# Designing a minibinder against a DUF86 protein

The target is a DUF86 domain-containing protein from Bacillaceae. Its site combines helix and loop residues, mixing hydrophobic side chains with acidic ones.

Target sequence: MLYPLDEKKVEEVLQFIEGHVPTLLQMAEAGAAPMEQDVVHRLAVERLIQLLTEAMTDVCALIIDGLMLRDPGSYQDLVEIVTQEGAFPAEYGERLKELVAFRTRLMREYLSVTVPELSDTLRLAGELLPSFTGYVRKFLADELFKENF

Starting binder, 73 residues: SSEEEEEIFERLIGGVERDLEEAPDPEAVFEVLRRFLLFVQPSNYPHELKRRLRREARKLEYERLKELERAAQ

The binder meets the site with helices 2 and 3. All structures and binding effects here are computed, not measured. Each trial is compared with the baseline, the best design so far.

## The charged face of helix 3 and its neighbours

Trial 1. What does swapping binder arginine 51 to glycine do to the interaction?

Result: It is predicted to loosen greatly. Arg51 rests against target Glu85 and hydrogen-bonds to its backbone. Glycine has no side chain to do either and may destabilize the helix. The variant cannot be placed reliably.

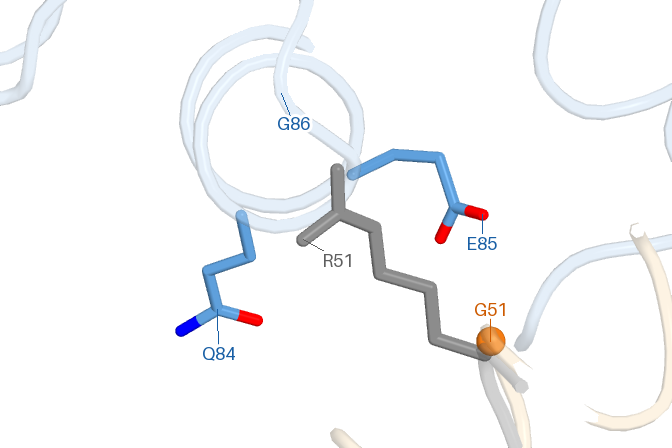
Arginine 51 to glycine near target Glu85, with the old side chain gray, the new orange and target residues blue. Each close-up shows one of several predicted models, with close polar atoms joined by dashes; the text goes by what most predictions agree on, which may be fewer bonds.

Trial 2. Do arginine 34 to tyrosine, arginine 55 to lysine and glutamate 61 to histidine together leave binding intact?

Result: No, predicted binding suffers. The original residues respectively touch target Met68, form a salt bridge with Glu143 and hydrogen-bond to Tyr3. The variant's position is uncertain, and no single swap can be blamed.

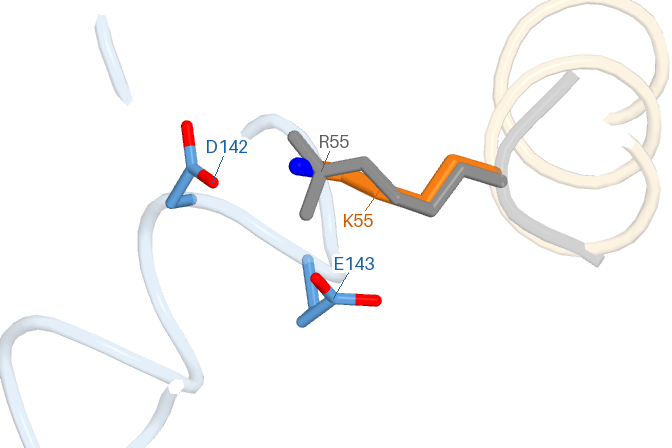
Arginine 55 to lysine near target Asp142 and Glu143.

Trial 3. Imagine a binder differing only by lysine 59 to arginine. How would its affinity compare?

Result: Predicted affinity is roughly unchanged. Both long, positive side chains lie against target Phe145. Elsewhere, binder Arg34 gains contact with target Tyr3, while Arg55 stops packing against Glu143. The baseline stays.

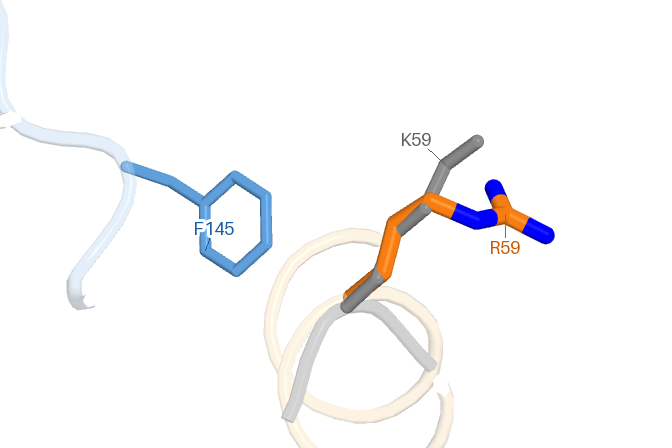
Lysine 59 to arginine beside target Phe145.

Trial 4. Following arginine 58 to asparagine, how does the binder compare with the baseline?

Result: It is predicted to bind far worse, with no dependable docking. Arg58 lies against target Leu67 and pairs with Glu143. Short, neutral asparagine probably lacks both the reach and the charge required.

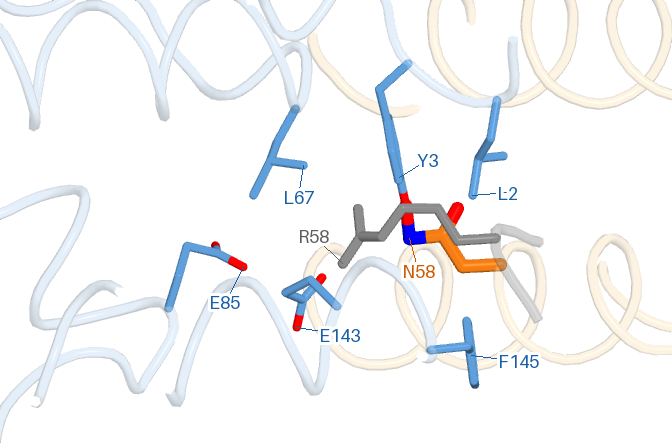
Arginine 58 to asparagine near target Leu67 and Glu143.

Trial 5. What does leucine 37 to histidine do to the interaction?

Result: The predicted interaction loosens. Leu37 nestles against target Tyr3 and Met68, a hydrophobic patch that a polar ring probably suits less well. The variant's placement is unresolved.

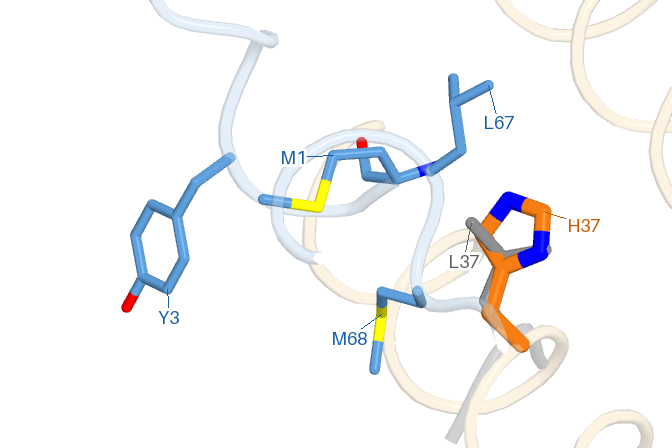
Leucine 37 to histidine near target Tyr3 and Met68.

## Around the target's Met68 loop and Phe145

Trial 6. Does glutamine 41 to lysine leave binding intact?

Result: Yes, and predicted binding improves greatly. Gln41 touches target Arg70, whereas lysine lies against Leu69 and forms a salt bridge with Asp71. Pairing a positive tip with that acid plausibly explains the gain. This becomes the baseline.

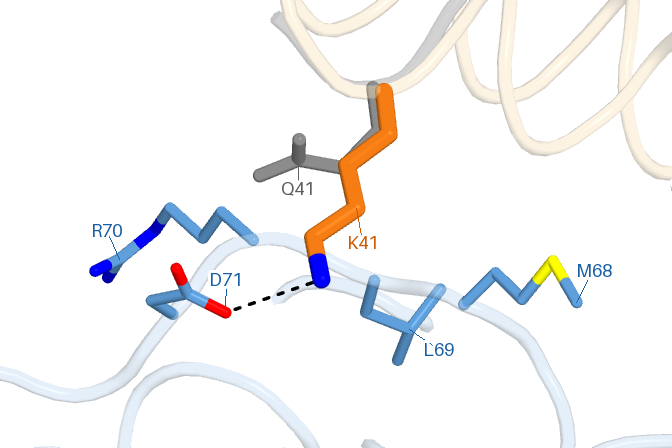
Glutamine 41 to lysine beside target Leu69, Arg70 and Asp71.

Trial 7. Imagine this new baseline with lysine 59 to arginine. How would its affinity compare?

Result: Predicted affinity is again comparable. Either residue contacts target Phe145, so the two appear interchangeable. The swap is not kept.

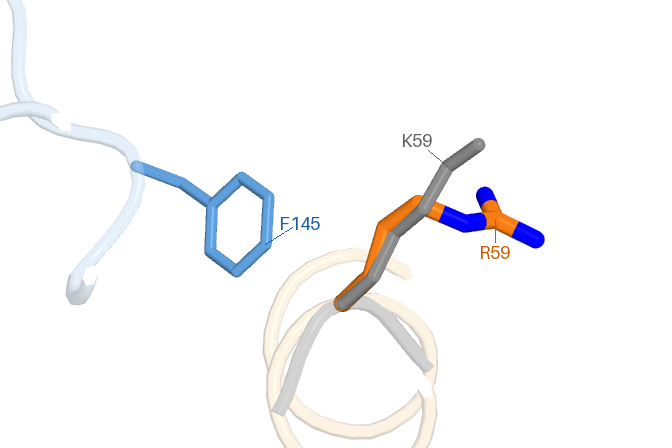
Lysine 59 to arginine next to target Phe145.

Trial 8. Following lysine 50 to alanine, arginine 55 to lysine and tyrosine 62 to histidine, how does the binder compare?

Result: It is predicted to bind far worse and has no reliable pose. In the baseline, Lys50 makes no lasting target contact, Arg55 pairs with target Glu143, and Tyr62 meets Phe145. Both trials containing Lys55 lose ground, but neither isolates it.

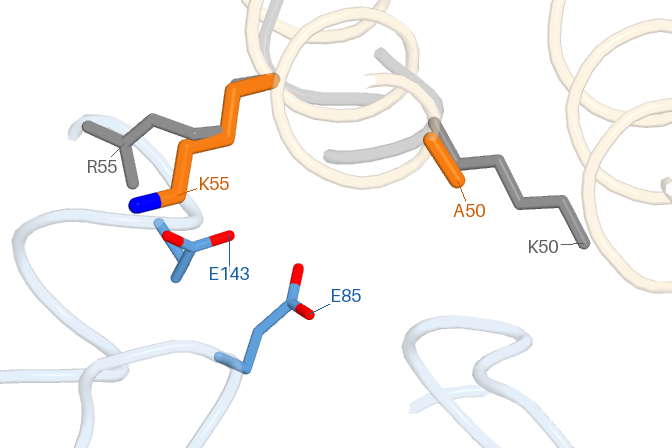
Arginine 55 to lysine and lysine 50 to alanine, with target Glu85 and Glu143.

Trial 9. What do arginine 34 to tyrosine, leucine 38 to aspartate and lysine 59 to arginine do to the interaction?

Result: They are predicted to tighten it. Arg34 touches target Met68 and hydrogen-bonds to the Tyr3 backbone; tyrosine gives up that bond but spreads across Met1, Tyr3 and Met68. Positions 38 and 59 keep their contacts with target Met68 and Phe145. Broader aromatic packing may help, though the gain belongs to the group. All three swaps enter the baseline.

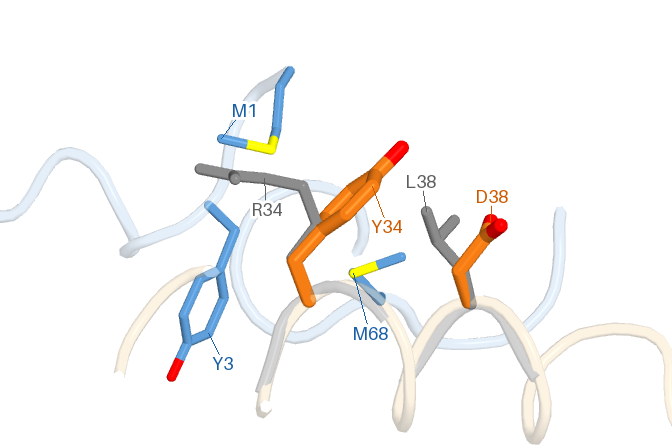
Arginine 34 to tyrosine and leucine 38 to aspartate, with target Met1, Tyr3 and Met68.

## Beside target Tyr3 and Gln84

Trial 10. Does phenylalanine 30 to glycine leave binding intact?

Result: No, it impairs predicted binding. Phe30 covers target Tyr3 and Pro4, while glycine only grazes Met1 and Leu2. Binder Glu61 also stops packing against Tyr3, and Arg58 loses its hydrogen bond to the Glu143 backbone. The ring seems to steady more than its immediate surroundings.

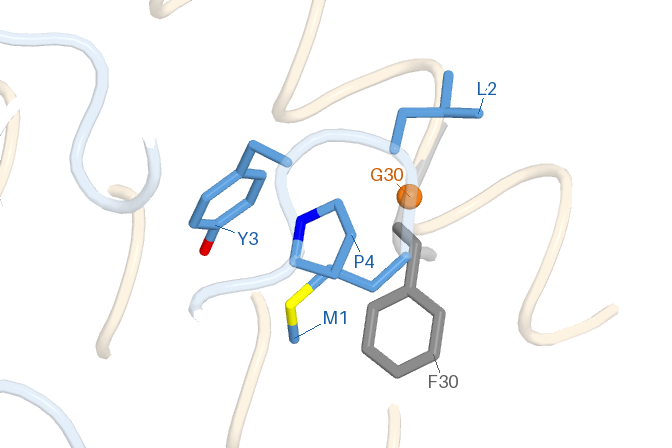
Phenylalanine 30 to glycine near target Met1, Leu2, Tyr3 and Pro4.

Trial 11. Imagine the baseline with only histidine 47 to glutamine. How would its affinity compare?

Result: Predicted affinity is lower. His47 rests on target Gln84, but glutamine merely brushes Arg70, and binder Leu37 loses contact with Tyr3. A flexible amide may be a poor substitute for a flat ring here.

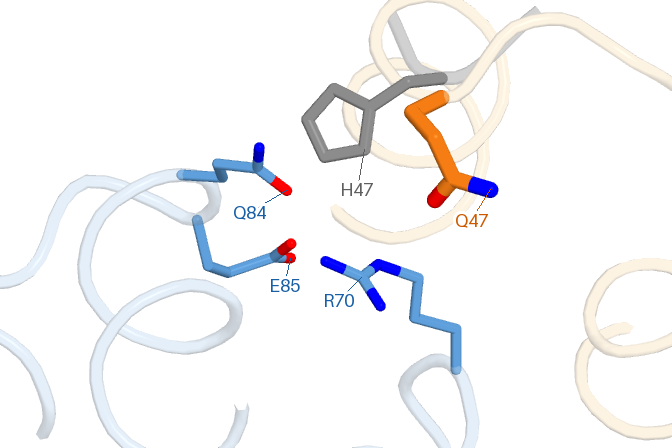
Histidine 47 to glutamine near target Arg70 and Gln84.

Trial 12. Following leucine 37 to valine, how does the binder compare?

Result: It is predicted to bind far worse. Valine keeps target Met68 but no longer reaches Tyr3. Binder Phe30 picks up Met1, yet Glu61 loses its hydrogen bond to Tyr3, as does Arg58 to the Glu143 backbone. Being hydrophobic is apparently not enough without leucine's length and shape.

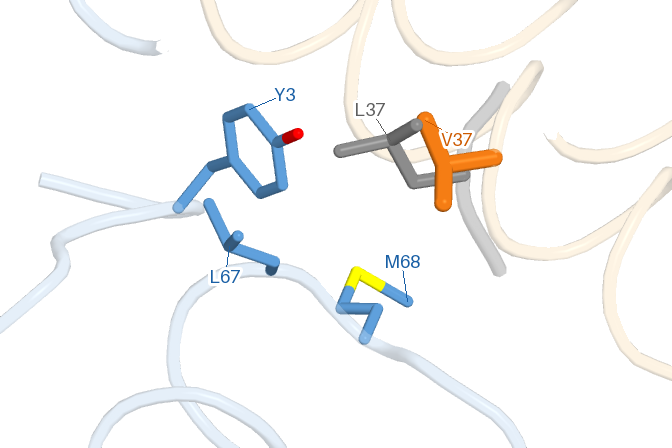
Leucine 37 to valine near target Tyr3 and Met68.

Trial 13. What does histidine 47 to phenylalanine do to the interaction?

Result: The predicted interaction tightens. Both rings lie on target Gln84, so the contacts alone do not explain the gain; a larger, less polar face may fit better. Phe47 joins the baseline.

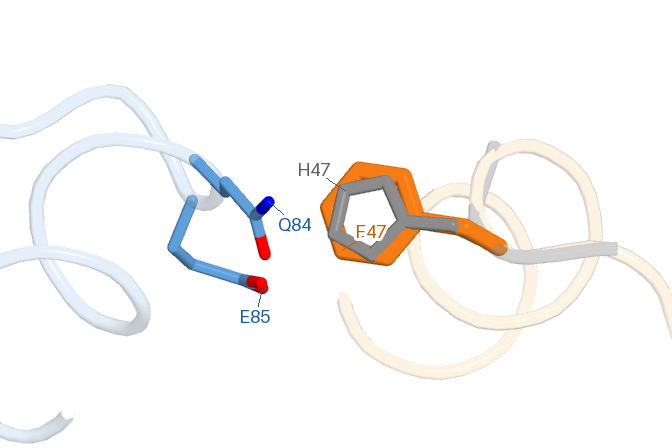
Histidine 47 to phenylalanine beside target Gln84 and Glu85.

Trial 14. With Phe47 in place, does leucine 37 to valine leave binding intact?

Result: No, predicted binding falls sharply again, this time without a trustworthy pose. The shorter side chain presumably still cannot span target Tyr3 and Met68.

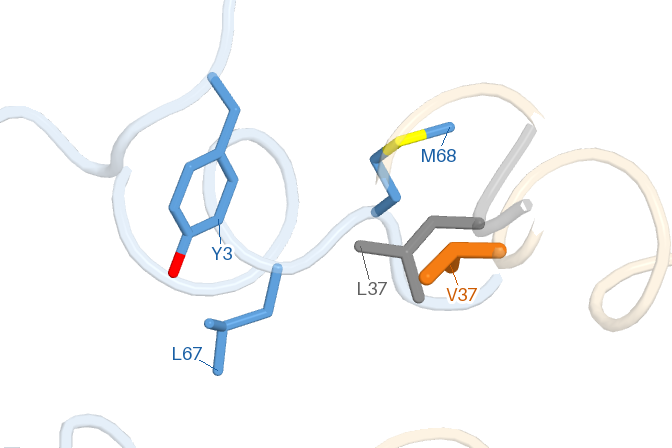
Leucine 37 to valine with target Tyr3, Leu67 and Met68.

## Across helices 2 and 3

Trial 15. Imagine the baseline with only arginine 58 to lysine. How would its affinity compare?

Result: Predicted affinity is much lower. Lysine keeps target Leu67 and hydrogen-bonds to Tyr3, but loses both the salt bridge and the backbone bond to Glu143. Binder Arg54 pairs with Glu143 instead, without rescuing the design. Arginine's forked tip, able to donate several hydrogen bonds, seems to matter beyond its charge.

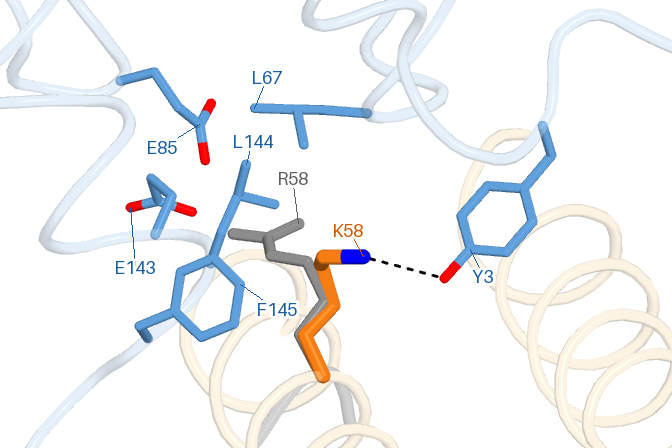
Arginine 58 to lysine among target Tyr3, Leu67 and Glu143.

Trial 16. Following tyrosine 34 to valine, lysine 41 to histidine and arginine 59 to serine, how does the binder compare?

Result: It is predicted to bind far worse, and its docking is uncertain. The swaps remove the ring over target Met1, Tyr3 and Met68, the lysine paired with Asp71, and the long side chain against Phe145. Their separate costs are unknown.

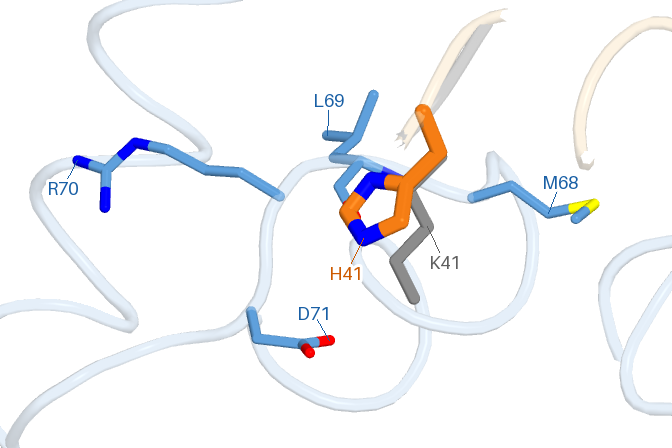
Lysine 41 to histidine, overlaid on the baseline's pose, near target Leu69 and Asp71.

Trial 17. What does tyrosine 34 to phenylalanine do to the interaction?

Result: Nothing notable; the predicted interaction holds. Phenylalanine also covers target Met1, Tyr3 and Met68, suggesting that the hydroxyl is dispensable. The baseline keeps Tyr34.

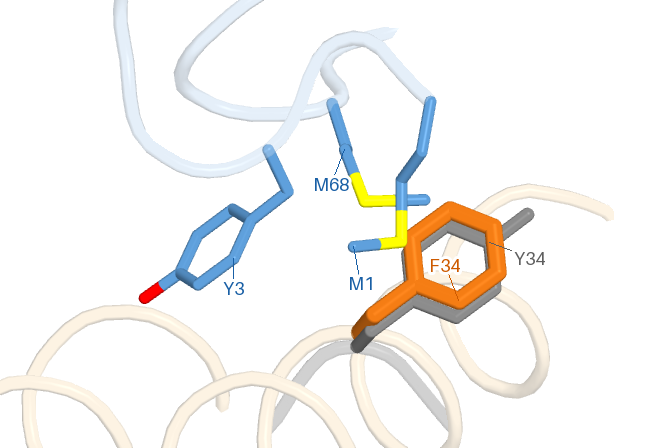
Tyrosine 34 to phenylalanine beside target Met1, Tyr3 and Met68.

Trial 18. Do phenylalanine 30 to aspartate, tyrosine 34 to phenylalanine and tyrosine 62 to leucine leave binding intact?

Result: No, predicted binding is badly impaired. Position 30 trades target Tyr3 for Met1, position 34 now touches only Leu2 and Met68, and Leu62 just skims Leu144 and Phe145. Binder Asp38 loses Met68, and Arg58 its backbone bond to Glu143. Since Phe34 alone is tolerated, suspicion falls on losing the other two rings.

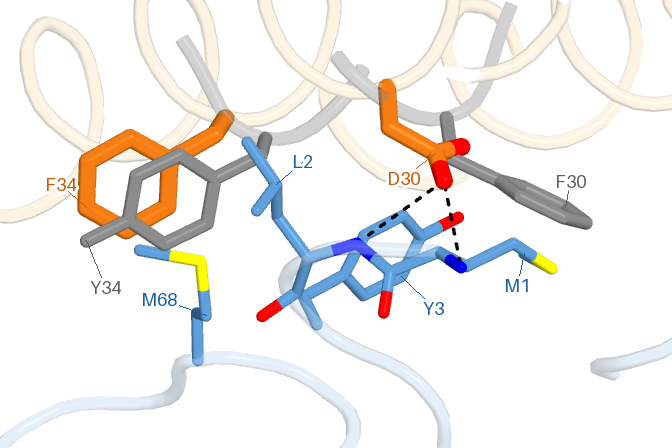
Tyrosine 34 to phenylalanine and phenylalanine 30 to aspartate, with target Met1, Leu2, Tyr3 and Met68.

Trial 19. Imagine the baseline with only arginine 59 to isoleucine. How would its affinity compare?

Result: Predicted affinity is much lower. Isoleucine keeps target Phe145 and adds Phe149, while binder Arg58 gains Phe145 and Tyr62 gains Phe149. However, binder Tyr34 and Leu37 both lose Tyr3, and Arg58 loses its backbone bond to Glu143. The new packing may pull the binder away from more valuable contacts.

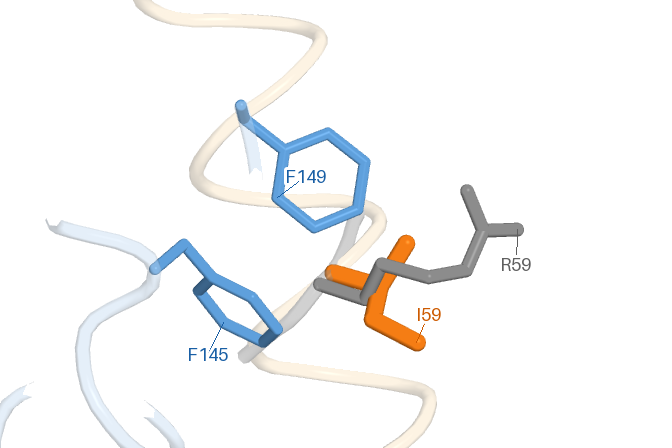
Arginine 59 to isoleucine beside target Phe145 and Phe149.

## What this target wants

The best design comes from trial 13, carrying Tyr34, Asp38, Lys41, Phe47 and Arg59. It is predicted to bind far better than the start, with a confidently modelled interface.

Final binder: SSEEEEEIFERLIGGVERDLEEAPDPEAVFEVLYRFLDFVKPSNYPFELKRRLRREARRLEYERLKELERAAQ

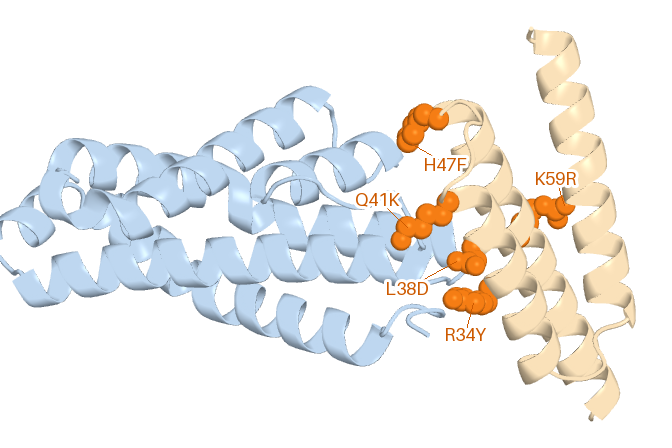
The final complex, with the target pale blue, the binder pale orange and side chains changed from the start as orange spheres.

On binder helix 2, the predictions favor hydrophobic cover for target Tyr3 and Met68: phenylalanine at 30, tyrosine or phenylalanine at 34, and leucine at 37. At 41 they favor lysine, paired with target Asp71.

On helix 3, they favor phenylalanine at 47 against target Gln84, arginine at 51 for Glu85, arginine at 58 for Glu143, and lysine or arginine at 59 against Phe145. Binder Leu33, Asp38, Arg54, Arg55, Glu61 and Tyr62 also touch the target but are never tested alone.

The predictions argue against glycine at 30 or 51, valine or histidine at 37, glutamine at 47, lysine or asparagine at 58, and isoleucine at 59. They also caution against gaining peripheral contacts at the expense of those with target Tyr3 and Glu143.